Side-chain swaps in a nanobody designed against hydroxymethylpyrimidine pyrophosphatase

The target is hydroxymethylpyrimidine pyrophosphatase from Actinomycetes.

Target sequence: MTGPRLTLSELPKVWIVDLDGVVFRHNAYLGGDDEVLDGAAGFWAQIAPDDVVVVMTGRPESERARTLDLLARLGLRVDRAMFGLPLGERVVVNDAKPSGLPTAYAVNLPRDRGLGGLRVDIDPAL

Starting nanobody, numbered sequentially rather than by an antibody scheme: EVQLVESGGGLVQPGGSLRLSCAASDYTFSTLVMGWYRQAPGKGREFVAAISSDGRTGYADSVKGRFTISRDNSKNTVYLQMNSLRAEDTAVYYCAALDTSVDQLTYWGQGTQVTVSS

The two are predicted to dock like this:
């Protein structure tokens, strides 16, 4: 086991996903073309129809149309997108369930290694 | 809001062909990225094909060479020509539209059933 693992409920989820370094090779688009990292298609295949996918990216708004068009042609569905985000940390704050079960997760992947190492299990008991 | 209506599904034998259509209403169709997804029973919704407003295409590896996506902007319609159909192509096929200029990016049709069976 060489990568992170999430165990999540069946409830519809929000997936907040960065692009550069995660889906595309970091900064390759500045050279004209994006290079898709391994594992993106597999990760998207496990996303349920009722889940919401939100892209968060430092790419400027001027890259919005081209970037979203490319994601669509790759079959990487996006429901919402935040472009032009600052370079610092991405922090999620949410309340826990009364049981203490977490409702917010953060995963830091090694840059440019792709999504293939992230495993997601669904536990109906949660 | 984009409304999408699929048609052309049906029962076909292995090796056969079908053409799916998806009509878009109440929108400037020529600016949308259009696509097809499919969902078999008990499985997730799988990407099939997409076509940009300028005609560039993308396909899932499982359908390359057999399926062709095209669009006719004068009819506000996207098509999926499916040739050399196989049993594993059996699914509900959904039309999708992406508007890159708004906050709610993706719109879905109701689906049309394709069944490949001898």
């Amino acid at each position: 086991m060489t990568g992170p693992r999430l165990t999540l409920s069946e409830l519809p989820k929000v997936w907040i996903v960065d692009l550069d370094g995660v889906v595309f090779r970091h900064n390759a688009y500045l050279g004209g073309d994006d290079e898709v990292l391994d594992g993106a298609a597999g990760f998207w295949a496990q996303i349920a129809p009722d889940d919401v996918v939100v892209v968060m990216t430092g790419r400027p708004e001027s890259e919005r149309a081209r970037t979203l068009d490319l994601l669509a042609r790759l079959g990487l569905r996006v429901d919402r997108a935040m472009f032009g985000l600052p370079l610092g940390e991405r922090v999620v704050v949410n309340d826990a369930k009364p049981s203490g079960l977490p409702t917010a997760y953060a995963v830091n992947l090694p840059r440019d290694r792709g999504l293939g190492g992230l495993r997601v299990d669904i536990d109906p008991a949660l | 809001e984009v409304q999408l209506v699929e048609s052309g599904g049906g029962l076909v034998q292995p090796g056969g062909s079908l053409r799916l259509s998806c009509a878009a209403s109440d929108y400037t169709f020529s600016t949308l990225v259009m696509g097809w997804y499919r969902q078999a029973p008990g499985k997730g919704r799988e990407f099939v094909a997409a076509i940009s407003s300028d005609g560039r295409t993308g396909y899932a590896d499982s359908v390359k060479g057999r399926f062709t996506i095209s669009r006719d902007n004068s009819k506000n319609t996207v098509y999926l020509q499916m040739n050399s159909l196989r049993a594993e192509d059996t699914a509900v096929y959904y039309c999708a539209a992406l508007d890159t200029s708004v906050d709610q990016l993706t719109y879905w049709g109701q689906g049309t059933q394709v069944t490949v069976s001898s």

All structures and binding outcomes here are computed estimates, and none has been tested by experiment.

1. Q104->Y makes predicted binding weaker than that of the starting design, the first incumbent. The binder's Q104, in the CDR3 loop, rests against target R80. An aromatic ring can stack well on arginine, but the tyrosine variant has no reliably modeled binding position, so its contacts cannot explain the loss. The starting design stays.

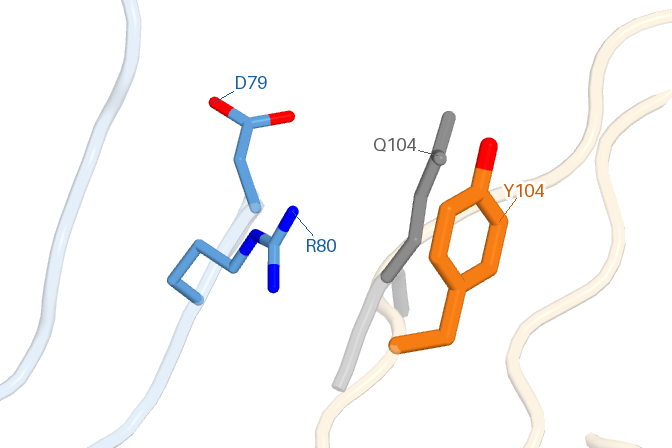
Q104->Y beside target D79 and R80, with the old side chain in gray, the new one in orange and target residues in blue. Only one of the repeated predictions is pictured each time, with dashes for its possible hydrogen bonds; a bond that most other predictions lack is treated as absent in the text.

2. S52->K appears, by prediction, to impair binding severely. In the incumbent, this CDR2 serine hydrogen-bonds to D69 and R73 on a target helix. With lysine, the binder cannot be placed with confidence. Lysine could pair with the aspartate, but it is probably too long for the space and may be repelled by the arginine. S52 is kept.

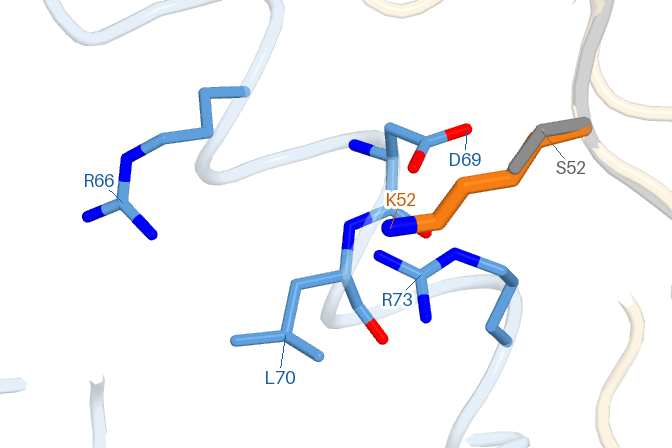
S52->K, laid onto the earlier design's pose, with target R66, D69, L70 and R73.

3. What the R56->V variant does to predicted binding, relative to the incumbent, is reduce it sharply. The binder's R56, also in CDR2, forms a salt bridge with target D69 and lies against target R73 despite their like charges. Valine is short and uncharged, so loss of the bridge is a likely cause, although the variant's complex is too uncertain to inspect. The swap is dropped.

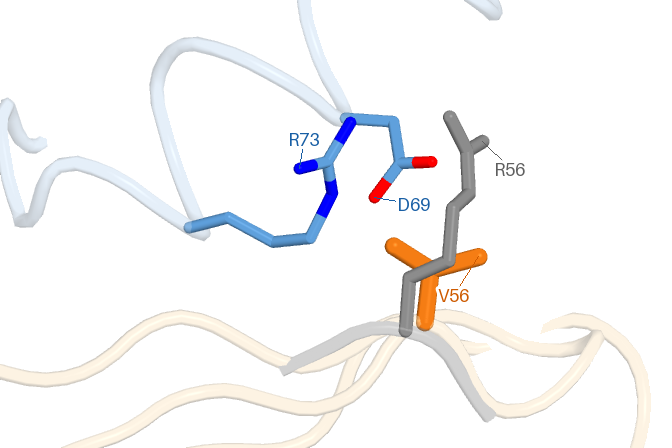
R56->V with target D69 and R73.

4. Carrying L98->F, the binder is predicted to bind far better than the incumbent. Leucine at this CDR3 position only grazes target L68, A72 and V78, whereas phenylalanine sits firmly on A72. Contacts also appear elsewhere: binder T106 hydrogen-bonds to target D79, and the binder's framework residue W108 meets target R77. The larger ring plausibly fills a hydrophobic gap over the small alanine and helps the rest of the loop settle. This variant becomes the incumbent.

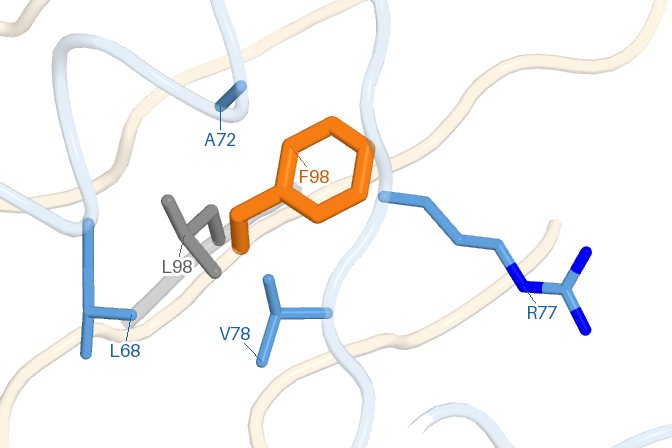
L98->F with target L68, A72, R77 and V78.

5. Swapped into the incumbent, V102->S boosts predicted binding. The CDR3 valine hydrogen-bonds through its backbone to target R64, while serine makes only glancing contact with that residue, so the contacts do not account for the gain. A small polar side chain may simply suit a loop position that buries little against the target. The new incumbent carries L98->F/V102->S.

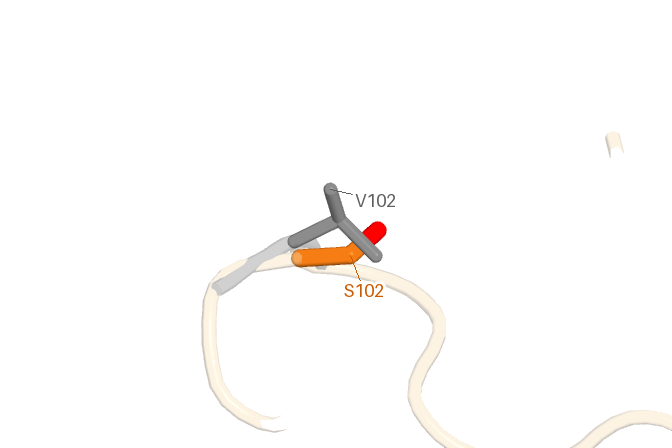
V102->S, with no target residue near enough to be drawn.

6. It would seem that R56->E leaves predicted affinity lower. Glutamate still lies against target R73, but the salt bridge to target D69 is gone, and the swap puts a negative charge near that aspartate. A hydrogen bond from binder Y37 to the backbone of target G75, present at the start but absent from the incumbent, returns and apparently does not compensate. The incumbent keeps R56.

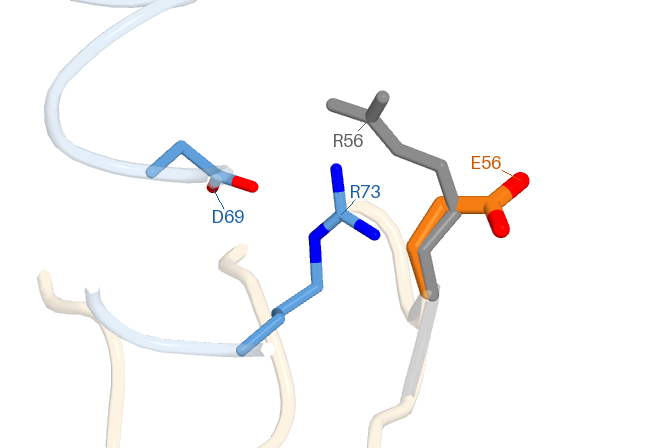
R56->E with target D69 and R73.

7. R56->Y makes modeled binding much weaker. Tyrosine also keeps the contact with target R73, and binder Y37 again reaches the backbone of target G75. Valine, glutamate and tyrosine all lack the positive charge that pairs with target D69, which suggests that the bridge is arginine's main contribution. Glutamate may suffer least because its charge complements the nearby target R73. The incumbent stands.

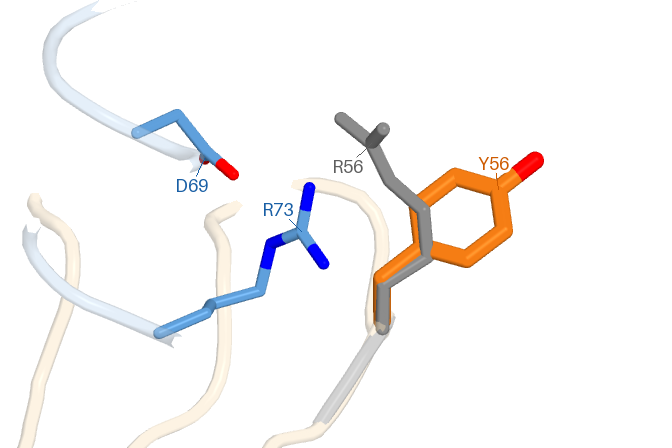
R56->Y with target D69 and R73.

8. T31->S appears to have essentially no effect on predicted binding. Neither threonine nor serine at this CDR1 position makes a lasting contact with the target. The swap removes a methyl group and keeps the hydroxyl, a small change that the interface presumably does not sense. It is not carried forward.

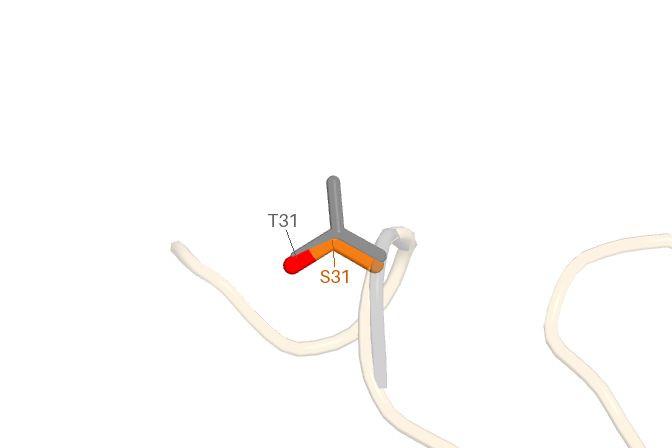
T31->S, with no target residue within drawing range.

9. What the T100->E variant does to computed binding is reduce it greatly. The incumbent's T100, in CDR3, leans on target L68 and makes a backbone hydrogen bond to target R64. Glutamate keeps both and also touches target A65, but binder T106 loses its hydrogen bond to target D79. The longer side chain may nudge the loop, and its charge may sit poorly near target D69. T100 stays.

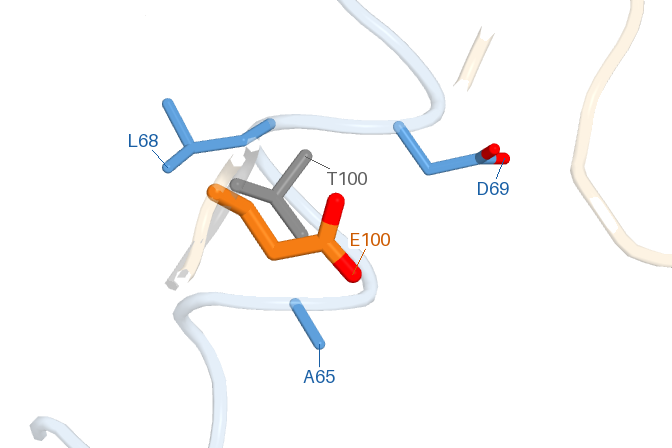
T100->E with target A65, L68 and D69.

10. Carrying A50->T, the binder is expected to bind far worse than the incumbent. The methyl group of this CDR2 alanine fits against target R73, and the threonine variant yields no trustworthy complex. A reasonable inference is that the spot is too tight for a side chain that branches so close to the backbone. Alanine is retained.

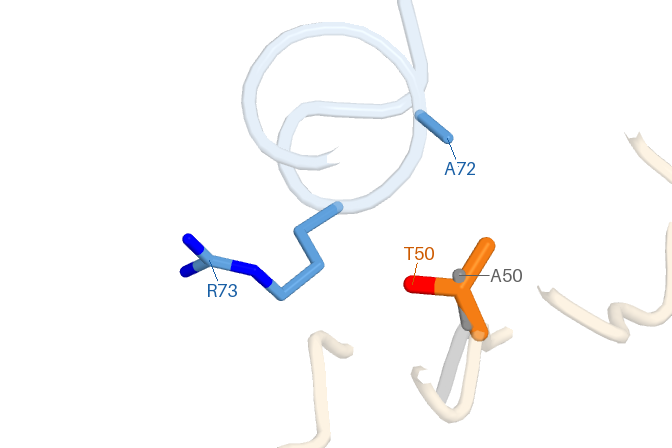
A50->T with target A72 and R73.

11. Swapped into the incumbent, D103->Y does not appreciably alter predicted binding. The CDR3 aspartate only brushes target D79 and R80, while tyrosine lies against R80. The added contact may merely offset the loss of a weak attraction between aspartate and arginine, so closer contact need not mean a better design. The incumbent keeps D103.

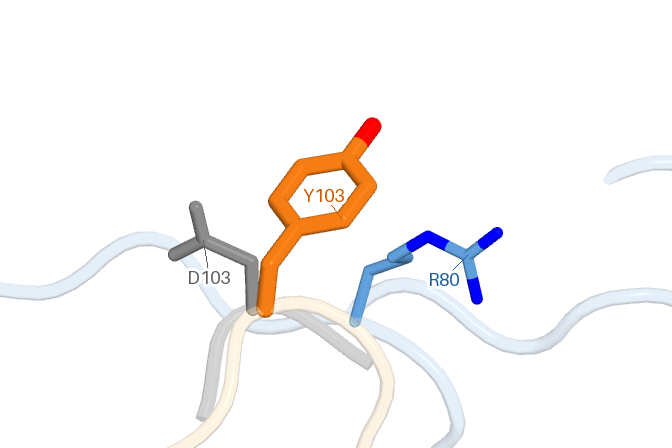
D103->Y with target R80.

12. It would seem that L105->K leaves computed affinity far lower. The binder's L105, in CDR3, nestles among target L68, V78, D79 and R80, and its backbone hydrogen-bonds to the backbone of D79. It thus ties the target's helix to the neighboring loop and strand. The lysine variant has no dependable bound arrangement, probably because burying a charge against leucine and valine is costly. The swap is rejected.

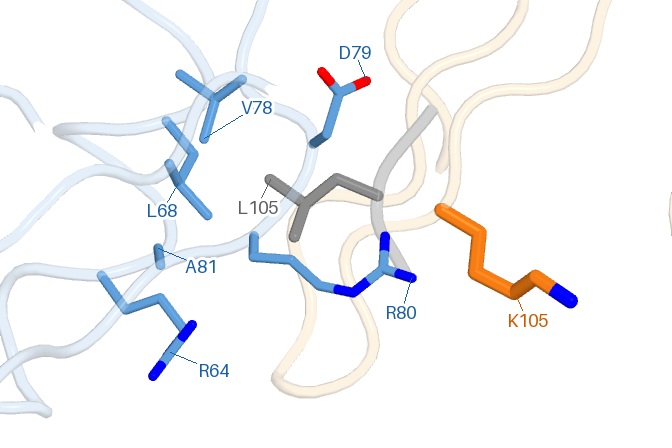
L105->K with target R64, L68, V78, D79, R80 and A81.

13. G58->A makes predicted binding much weaker. This CDR2 glycine only just reaches target R73, yet adding a methyl group leaves the binder's placement uncertain. There may be no room for a side chain, or the backbone may need a shape that glycine adopts most easily. The contacts do not distinguish these possibilities, and G58 stays.

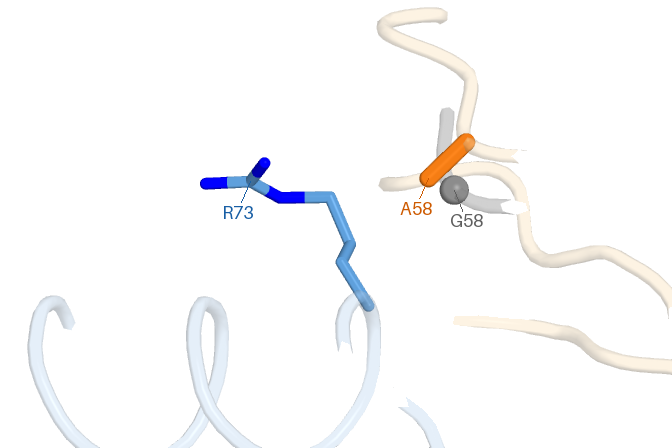
G58->A with target R73.

14. Q104->F appears to impair binding in the prediction. Phenylalanine rests on target R80 as glutamine does, so no lost contact explains the drop. Since tyrosine also fares worse here, a flexible polar side chain seems to suit this charged patch better than a rigid ring. The incumbent keeps Q104.

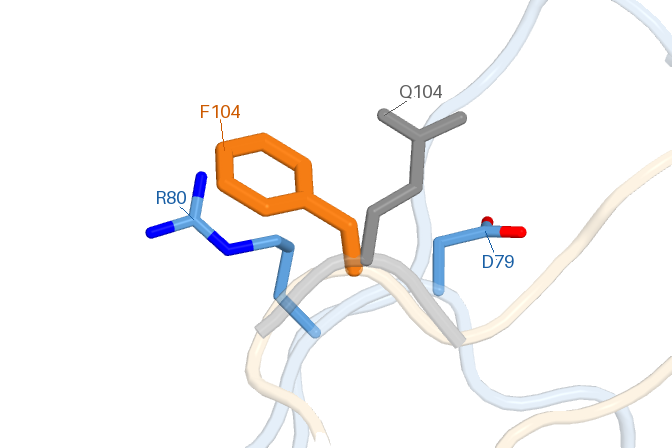
Q104->F with target D79 and R80.

15. What the G58->R variant does to modeled binding, relative to the incumbent, is reduce it steeply. The swap puts a long, positive side chain where glycine skims target R73, and no convincing complex results. Charge repulsion may contribute, but neutral alanine is also very damaging, so the simpler reading is that the position depends on glycine's size or flexibility. The incumbent is unchanged.

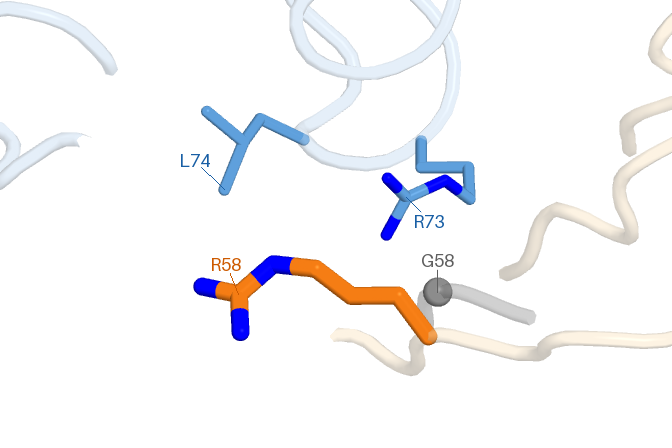
G58->R with target R73 and L74.

16. Carrying T100->Y, the binder is predicted to bind worse than the incumbent. Like glutamate, tyrosine preserves the backbone hydrogen bond to target R64 and the contact with L68 while reaching A65. This time binder V33, in CDR1, loses its contact with target D69. Both larger residues gain locally and lose elsewhere, suggesting that bulk here shifts how the binder sits. Tyrosine's milder penalty may reflect its lack of charge. T100 is kept.

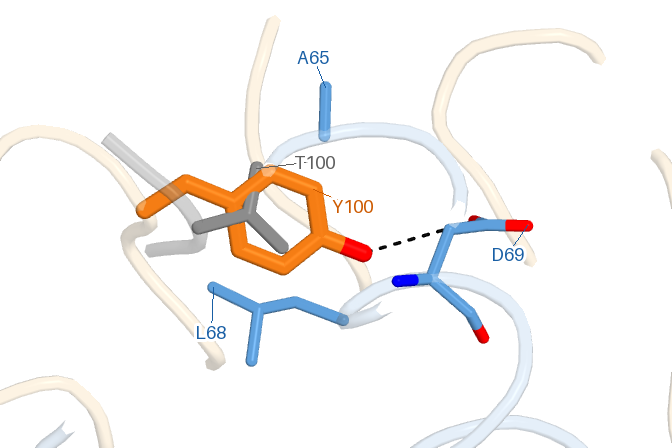
T100->Y with target A65, L68 and D69.

17. Swapped into the incumbent, F98->D badly impairs predicted binding. The ring that covers target A72 gives way to a short, charged side chain, and the complex can no longer be modeled reliably. Together with phenylalanine's advantage over leucine, this points to a site that rewards a large nonpolar surface. F98 remains.

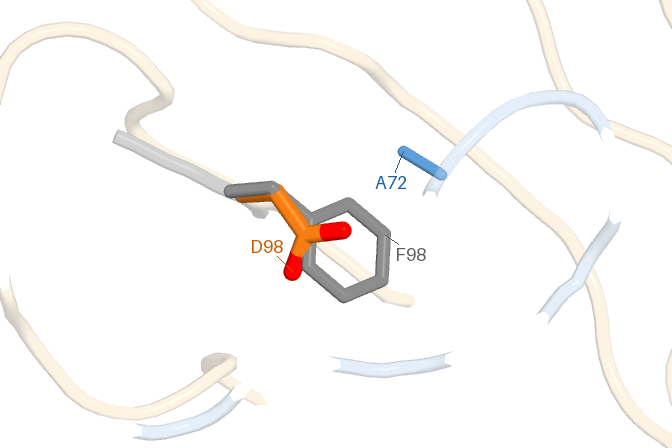
F98->D with target A72.

18. It would seem that S52->K, now tried on the L98->F/V102->S incumbent, leaves predicted affinity far lower. Here the serine makes only marginal contact with target D69 and R73, yet lysine again leaves the binding position unresolved. Lost hydrogen bonds therefore cannot be the whole explanation, and lysine's length or charge better fits both results. The swap is discarded.

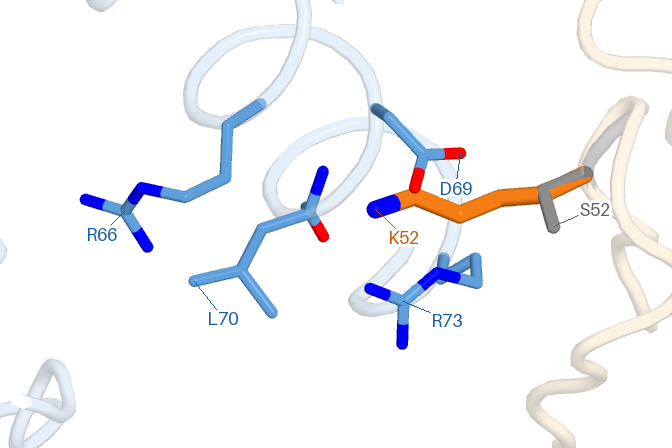
S52->K, overlaid on the incumbent's pose, with target R66, D69, L70 and R73.

The best design overall carries L98->F/V102->S. It is predicted to bind far better than the starting nanobody, and its interface is modeled with confidence.

Final sequence: EVQLVESGGGLVQPGGSLRLSCAASDYTFSTLVMGWYRQAPGKGREFVAAISSDGRTGYADSVKGRFTISRDNSKNTVYLQMNSLRAEDTAVYYCAAFDTSSDQLTYWGQGTQVTVSS

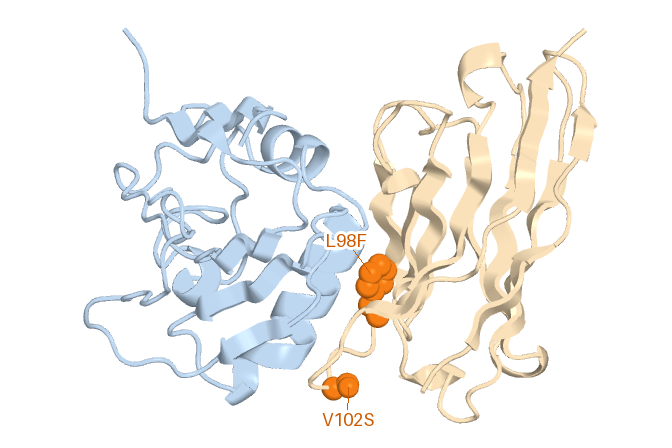
The whole final complex, with the target in pale blue, the binder in pale orange and the side chains changed by L98->F/V102->S as orange spheres.

The predictions favor a binder whose CDR3 covers the target's nonpolar L68, A72 and V78, with a large hydrophobic ring at binder position 98 and leucine at 105. Charged replacements at either are strongly disfavored. Around this core, binder T106 hydrogen-bonds to target D79 and the backbone of V78, while binder V33, R45, F47 and W108 add packing, although no swap tests those positions.

Opposite target D69 and R73, the predictions favor arginine at binder position 56, apparently for its salt bridge, along with the small residues A50, S52 and G58. Elsewhere in the binder they prefer compact threonine at 100, serine over valine at 102 and glutamine over an aromatic ring at 104, while positions 31 and 103 tolerate the swaps tried. The changes to avoid are putting charge into the nonpolar core, giving up the bridge to target D69, and enlarging the small binder residues that face the target's helix.